Shaping a nanobody against a helix-turn-helix protein

The target is a DNA-binding helix-turn-helix domain protein from Enterobacteriaceae, possibly a single domain of it. The binder is a nanobody, numbered sequentially along its chain.

Target: MLTQDLPSELFETTIPDSPTQMQPDSWATLLGQWADRALRSGHQNLLSEAQPEMERTLLTTALRHTQGHKQEAARLLGWGRNTLTRKLKELGME

Starting nanobody: QVQLVESGGGLVQVGGSLRLSCVVSGSTFDISGTGWYRQAPGKRREMVADINIFGVISYAGSVKGRFTISRDNAKKTSYLQMNNVKPEDTGVYYCRLTSSRDYWGQGTQVTVSS

Here is the predicted structure of the unmutated complex.
């Protein structure tokens, strides 16, 4: 029973000398760190970079679970057959 | 603009180790995933290792357990640690950044001798 939403990390205080509690879940934290780094470097349109990478990550993971069966992997992602064909081409996974 | 400079290639004995480095100029590193590809003589370029923007690491089956990819965001550098190298690891190794455009380095030669 491990399916919890990300914990809310709203603010960091500068006053207590206690260690700041690090977030336990890595993927949302890693995405936030990436986004912060990109924004600090002056990048825009972050979703155009993040969305294809998210889809590749999910599709790759689903393919492992289905032992390479593409149509079943697509169903796990909520994609129909036409969407799968297009996405494989767009994501460079054909 | 964006330059990717690989270093660390060369001649290595079977069973030996090398560490490849790729220093990236510019802020494109900060929005990009990083990867290493290789091309052996007479073969197509193939993925060796990759870290995407979510921090997910992937390896080609032929190098898993022997190679380790990492990145240092402060130095804008990607690393490929190659351990227990084999003759089939011979080839030109290319650093890649994945973003809305693909960026490639010029490549560094790795030659595994018996």
């Amino acid at each position: 029973m491990l399916t919890q939403d990300l914990p809310s990390e709203l603010f960091e205080t500068t006053i207590p000398d206690s260690p700041t509690q690090m977030q336990p879940d890595s993927w949302a934290t890693l995405l936030g760190q990436w986004a912060d780094r990109a924004l600090r470097s002056g990048h825009q349109n972050l979703l155009s970079e993040a969305q294809p990478e998210m889809e590749r990550t999910l599709l790759t993971t689903a393919l492992r679970h289905t032992q390479g069966h593409k149509q079943e992997a697509a169903r796990l992602l909520g994609w129909g057959r036409n969407t799968l064909t297009r996405k494989l081409k767009e994501l460079g996974m054909e | 603009q964006v330059q990717l400079v690989e270093s660390g290639g060369g001649l290595v004995q079977v069973g030996g180790s090398l560490r490849l480095s790729c220093v990236v100029s510019g802020s494109t590193f900060d929005i990009s995933g990083t990867g290493w590809y290789r091309q052996a003589p007479g073969k197509r370029r193939e993925m060796v290792a990759d870290i995407n923007i979510f921090g997910v690491i992937s390896y080609a089956g032929s190098v898993k357990g022997r190679f380790t990819i990492s990145r240092d965001n402060a130095k804008k550098t990607s690393y490929l640690q190659m351990n227990n190298v084999k003759p089939e690891d011979t080839g030109v190794y290319y650093c890649r950044l994945t973003s809305s455009r693909d960026y490639w380095g010029q490549g560094t030669q790795v030659t595994v001798s018996s």

The target site is mostly helical. It offers the nonpolar Trp27, Leu30, Leu31, Trp34, Ala38 and Ala50, the charged Glu49, Glu53 and Arg56, and the loop residues His43 and Gly92. All structures and binding outcomes here are computed, not measured. Changes are always in the binder, and each variant is compared with the baseline, the best design so far.

We begin with Ile31 to Gly in CDR1, and Ile53 to Phe and Val56 to Asp in CDR2. Ile31 rests on target Trp34, Ala38, His43 and Glu49, Ile53 on target Trp34, Ala50 and Glu53, and Val56 grazes target Thr57. Predicted binding is reduced, and no reliable pose emerges. Glycine may leave a nonpolar gap, though any of the changes could contribute.

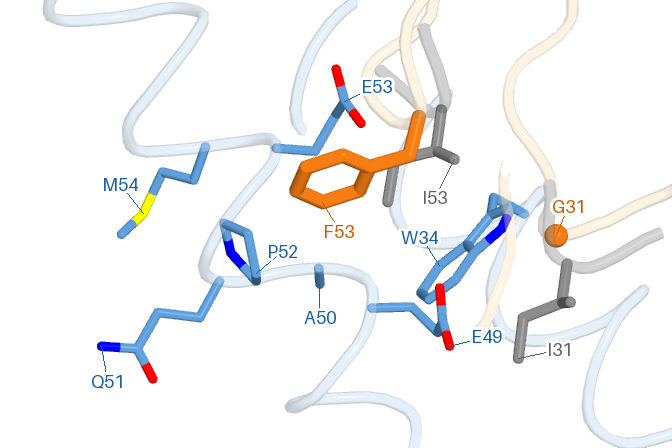
Ile31 to Gly and Ile53 to Phe, overlaid on the baseline pose near target Trp34 and Glu53, with old side chains gray, new ones orange and target residues blue. Each close-up shows one of several predicted models, with close polar atoms joined by dashes; only those that persist from model to model count as bonds in the text.

Next come Ser27 to Tyr, Ile31 to Thr and Asn52 to Arg. Ser27 hydrogen-bonds to target His43, Ile31 lies against target Trp34, and Asn52 hydrogen-bonds to target Thr57. This variant is predicted to bind worse. Its placement is uncertain, but the smaller, polar threonine may suit tryptophan less well.

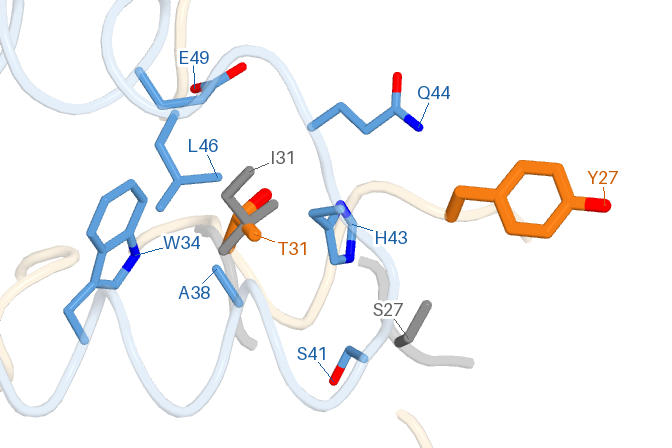
Ile31 to Thr and Ser27 to Tyr near target Trp34 and His43.

Another variant combines Asp30 to Asn, Phe54 to Gly and, in CDR3, Ser99 to Asn. Asp30 contacts target Arg37 and Ser41, Phe54 covers target Leu31, Glu53 and Met54, and Ser99 brushes target Glu49. The combination is expected to hurt and yields no dependable pose. Losing the ring's nonpolar surface is one plausible cause.

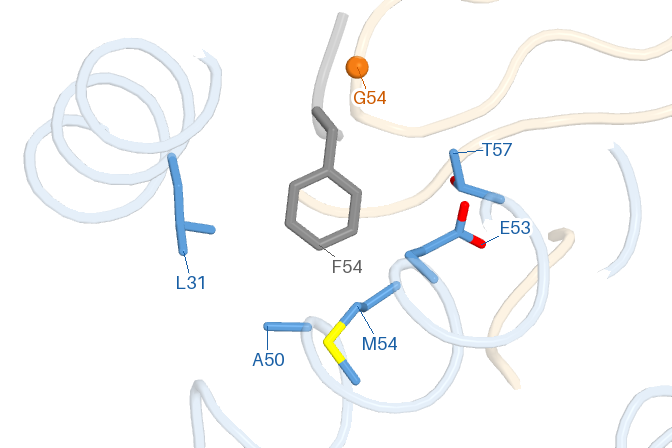
Phe54 to Gly near target Leu31 and Met54.

Now consider Thr98 to Ser, Ser99 to Gly and Asp102 to Leu, all in CDR3. Thr98 and Ser99 only skim target Glu53 and Glu49, respectively, and Asp102 has no steady partner. Predicted binding is improved, and this becomes the baseline. Ser98 hydrogen-bonds to target Glu53, the Gly99 backbone to target Glu53 and Arg56, and Leu102 lies against target Arg56 and Gly92. The pose shifts: Asp30 takes over from Ser27 at target His43, and Phe54 reaches target Leu30 and Trp34. Smaller residues may let the loop approach more closely, but credit is shared.

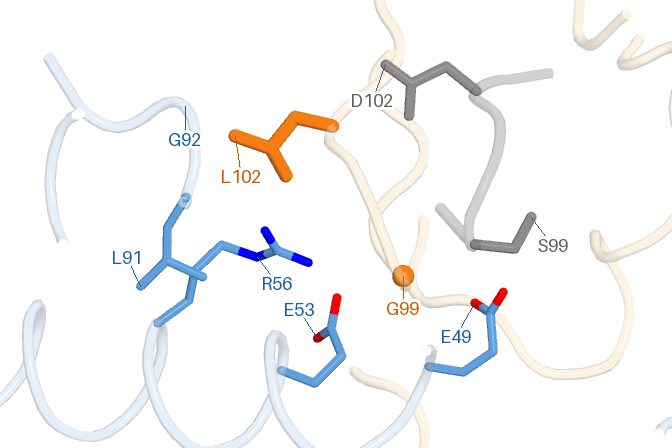
Ser99 to Gly and Asp102 to Leu near target Glu53, Arg56 and Gly92.

Leu102 to Phe, alone, replaces the side chain on target Arg56 and Gly92. Predicted binding is reduced. The ring touches target Leu91 and Gly92 but leaves Arg56, suggesting that leucine fits better along the arginine's nonpolar stem.

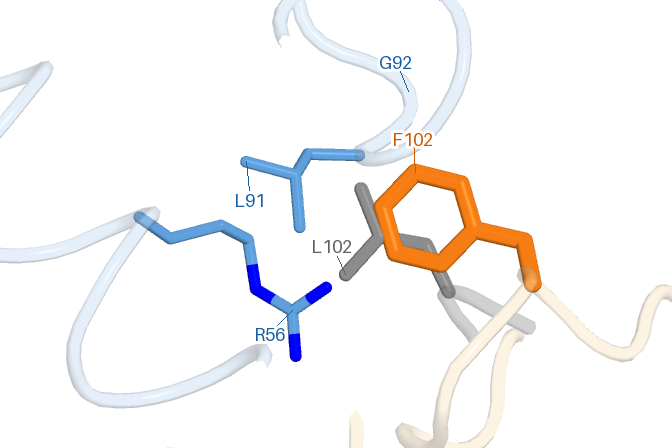
Leu102 to Phe near target Arg56, Leu91 and Gly92.

Ser27 to Asn alters a residue that now only grazes target His43. The variant is predicted to bind better and is carried forward. Asparagine makes equally marginal contact, so the contacts do not explain the gain.

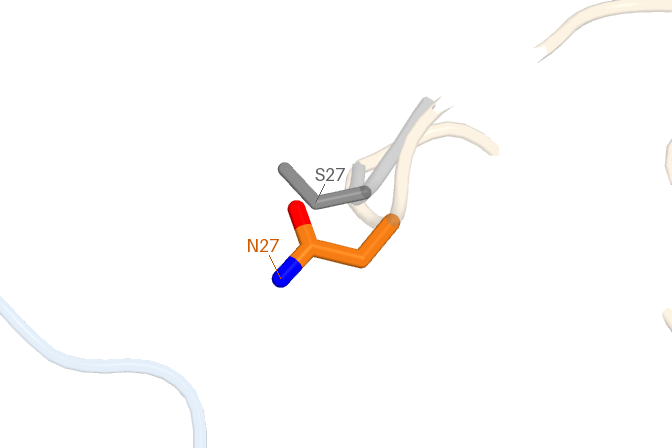
Ser27 to Asn, with no target residue close enough to draw.

Back in CDR2, Ile53 to Phe accompanies Phe54 to Leu. Ile53 touches target Trp34 and Glu53, and Phe54 touches target Leu30, Leu31 and Trp34. Predicted binding is greatly improved, giving a new baseline. Phe53 adds target Leu31 and Ala50, and Leu54 keeps its predecessor's partners, although Gly99 loses its bond to target Glu53. Together, the pair probably fills the nonpolar patch more snugly.

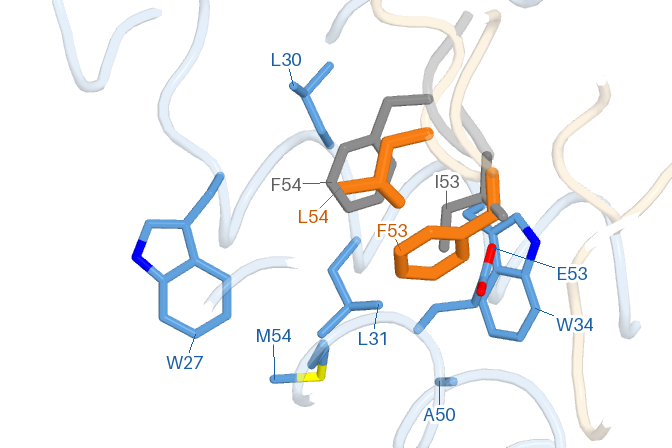
Ile53 to Phe and Phe54 to Leu near target Leu30, Leu31, Trp34 and Ala50.

The following variant has Phe53 to Ile, Leu54 to Ile and Ser98 to Gly. The first two positions share target Leu31 and Trp34, while Ser98 bonds to target Glu53. It is predicted to bind much worse. Ile53 misses target Leu31, Ile54 trades target Trp34 for Trp27, and Gly98 loses the hydrogen bond. The pose shifts, and new polar contacts elsewhere apparently cannot compensate.

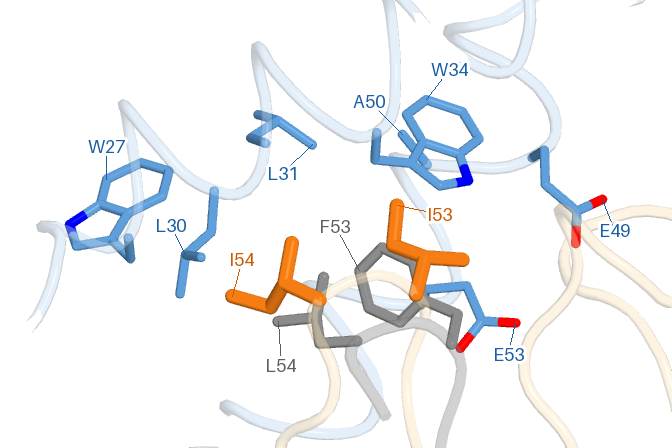
Phe53 to Ile and Leu54 to Ile near target Trp27, Leu31 and Trp34.

Phe53 to Leu with Leu54 to Phe swaps the neighbors on target Leu31 and Trp34. Predicted binding is sharply reduced. Phe54 keeps the same partners, but Leu53 loses target Leu31 and Ala50. Composition is identical, so the ring's location seems to matter.

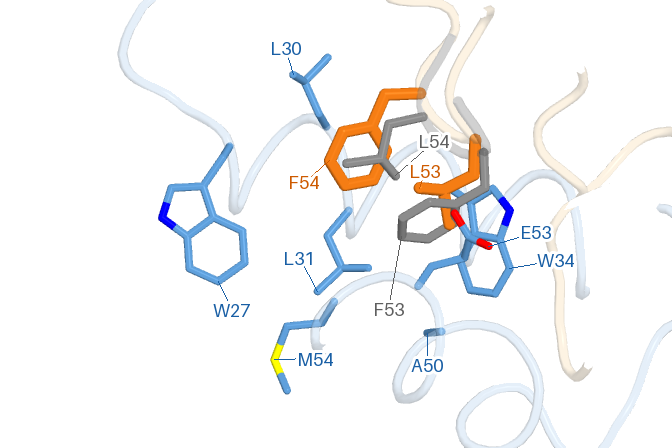
Phe53 to Leu and Leu54 to Phe near target Leu31, Trp34 and Ala50.

Take Thr28 to Leu, Phe53 to Met and Val56 to Tyr. Thr28 and Val56 skim target His43 and Leu30, respectively, while Phe53 spans target Leu31, Trp34, Ala50 and Glu53. The set is expected to hurt. Leu28 remains peripheral, Tyr56 finds no steady partner, and Met53 misses target Leu31, perhaps because a flexible chain covers less than a ring.

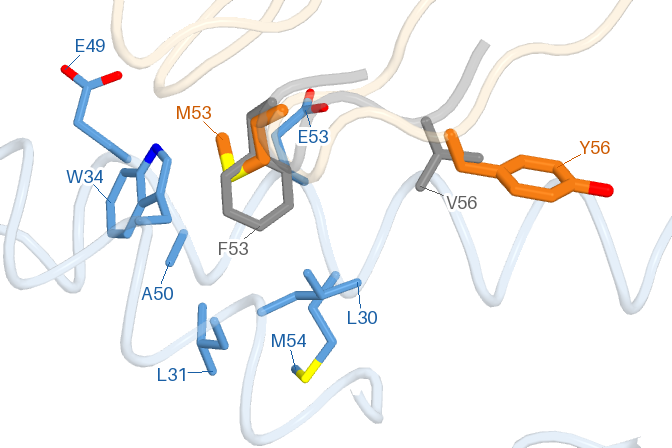
Phe53 to Met and Val56 to Tyr near target Leu30, Leu31 and Trp34.

Gly55 to Lys adds a side chain where there is no steady target contact. Predicted binding is essentially unchanged, and the baseline keeps glycine. Lysine lies against target Arg37, where like-charge repulsion may cancel the added packing.

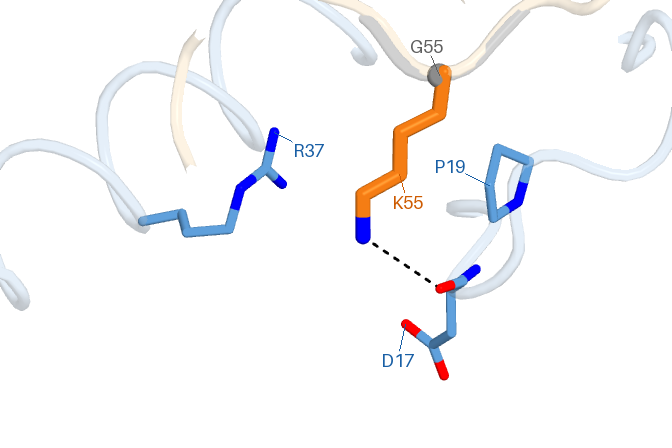
Gly55 to Lys near target Arg37.

Leu54 to Phe is then paired with Leu102 to Glu. Leu54 sits on target Leu30, Leu31 and Trp34, and Leu102 on target Arg56 and Gly92. Predicted binding is greatly reduced. Phe54 exchanges target Trp34 for Trp27, and Glu102 retains only target Arg56. Opposite charge apparently does not make up for the altered packing.

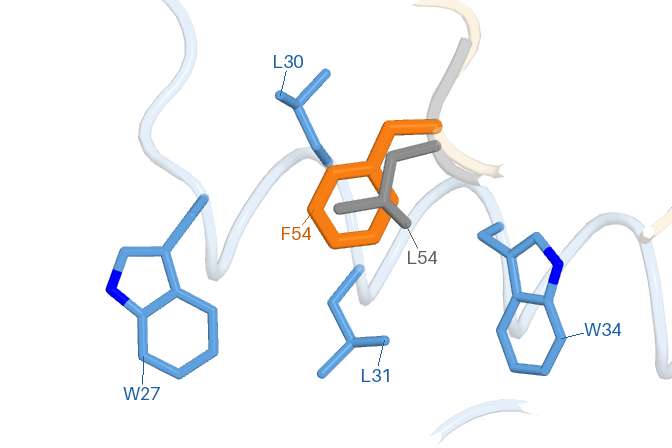
Leu54 to Phe near target Trp27 and Trp34.

Leu54 to Val comes with Arg101 to Asp, changing a residue on the target's nonpolar patch and one that grazes target Arg56. The variant is predicted to bind far worse, with no trustworthy pose. Valine may be too short, though the charge reversal could also matter.

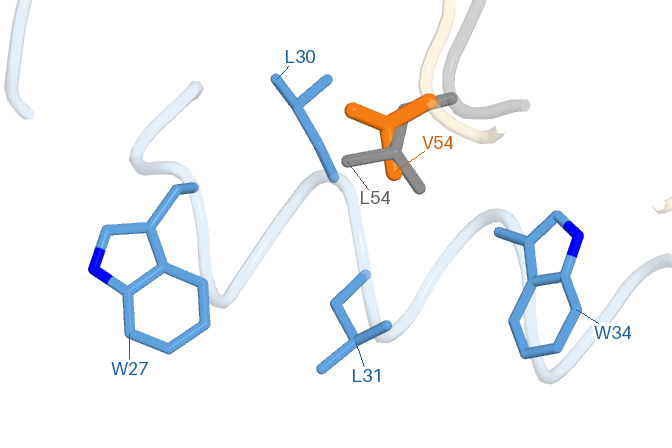
Leu54 to Val near target Leu30, Leu31 and Trp34.

Next are Asn27 to Thr, Gly33 to Leu and Leu102 to Phe. Asn27 brushes target His43, Gly33 brushes target Glu53, and Leu102 meets target Arg56 and Gly92. These are expected to hurt considerably, and the pose is unresolved. Phe102 is already unfavorable alone, and Leu33 may add crowding.

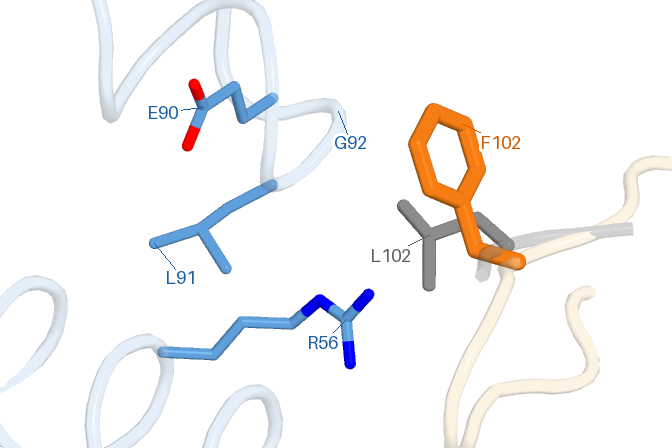
Leu102 to Phe near target Arg56 and Gly92.

Ile31 to Met joins Ser100 to Gly and Leu102 to Tyr. Ile31 spans target Trp34, Ala38, His43 and Glu49, the Ser100 backbone bonds to target Glu49, and Leu102 reaches target Arg56 and Gly92. Predicted binding is much reduced. Met31 loses target Glu49 and Tyr102 loses target Gly92, which may outweigh new backbone bonds from Gly99 and Gly100.

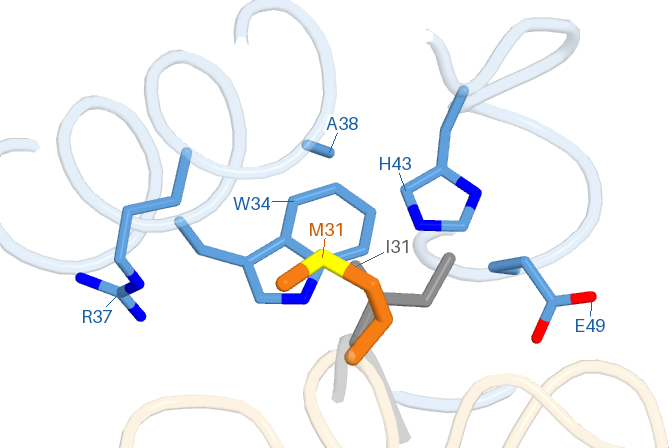
Ile31 to Met near target Trp34, Ala38 and Glu49.

Phe53 to Leu and Leu54 to Phe return on the patch around target Trp34, alongside Gly99 to Ser, whose backbone bonds to target Arg56. The variant is predicted to bind much worse. Leu53 again misses target Leu31 and Ala50. Ser99 gains a hydrogen bond to target Glu49 as Ser100 loses its own, which apparently cannot rescue the swap.

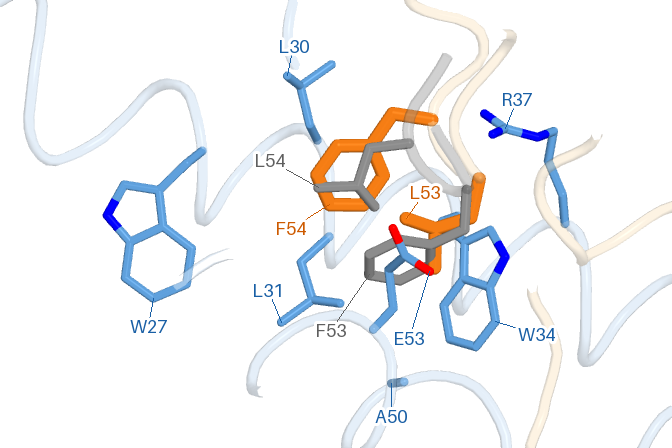
Phe53 to Leu and Leu54 to Phe near target Leu30, Leu31 and Trp34.

Consider Ile31 to Leu, Leu54 to His and Ser100 to Tyr. Ile31 and Leu54 both touch target Trp34, and Ser100 bonds to target Glu49. Predicted binding is strongly reduced, with no credible pose. Polar histidine may be a poor match for the target's leucines, though it is not tested alone.

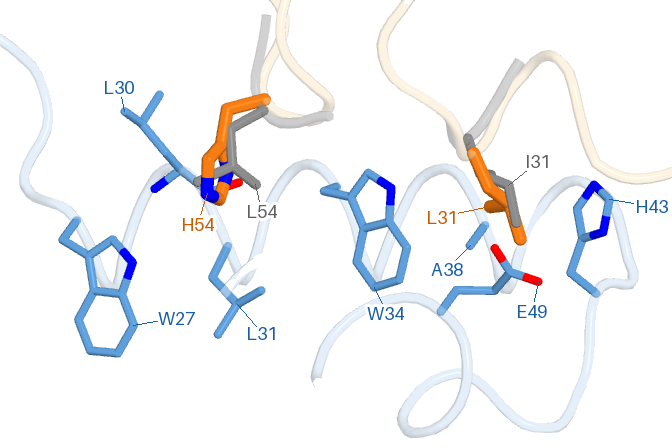
Ile31 to Leu and Leu54 to His near target Leu30, Leu31 and Trp34.

Leu54 to Met, Gly99 to Arg and Leu102 to Phe alter one residue on the target's nonpolar patch and two at target Arg56. The trio is expected to hurt substantially, and placement is uncertain. Arg99 might crowd or repel the target's arginine, compounding the cost of Phe102.

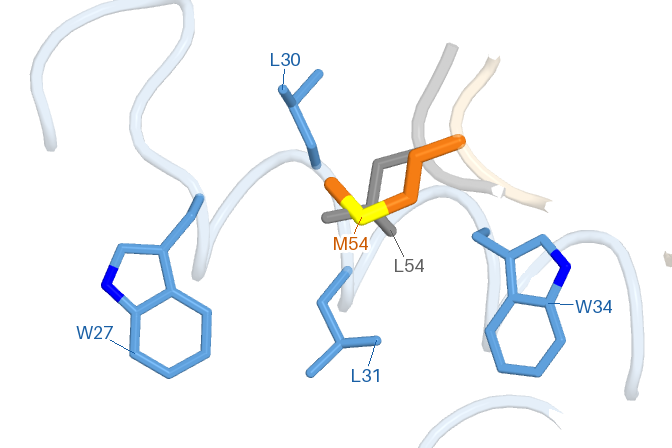
Leu54 to Met near target Leu30, Leu31 and Trp34.

The best design overall carries Ser27 to Asn, Ile53 to Phe, Phe54 to Leu, Thr98 to Ser, Ser99 to Gly and Asp102 to Leu. It is predicted to bind far better than the start, with a confidently modelled interface.

Final nanobody: QVQLVESGGGLVQVGGSLRLSCVVSGNTFDISGTGWYRQAPGKRREMVADINFLGVISYAGSVKGRFTISRDNAKKTSYLQMNNVKPEDTGVYYCRLSGSRLYWGQGTQVTVSS

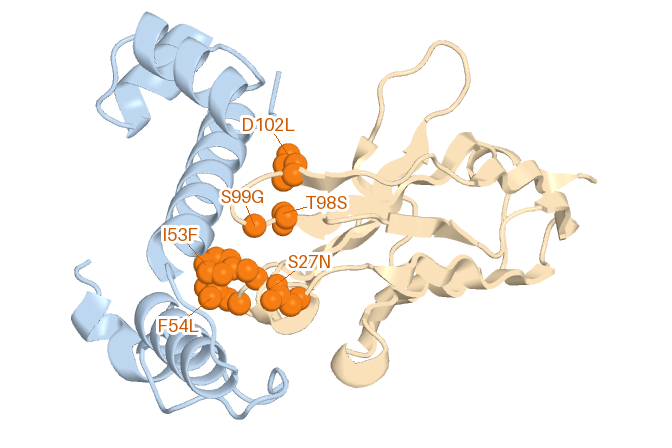
The final complex, with the target pale blue, the binder pale orange and side chains that differ from the start as orange spheres.

The predictions favor nonpolar side chains fitted around target Trp34: binder Ile31 toward target Ala38, Phe53 reaching target Leu31 and Ala50, and Leu54 on target Leu30 and Leu31. In CDR3 they favor small residues, Ser98, Gly99 and Ser100, hydrogen-bonding to target Glu53, Arg56 and Glu49, respectively, with Leu102 against target Arg56 and Gly92. At the edge, binder Asp30 bonds to target His43, and Asn27 is preferred to serine for unclear reasons.

The predictions argue against swapping binder residues 53 and 54 or placing phenylalanine at 102. Other replacements at 31, 53 and 54, and bulky residues at 33, 99 and 100, also warrant caution, although that evidence comes from combined changes.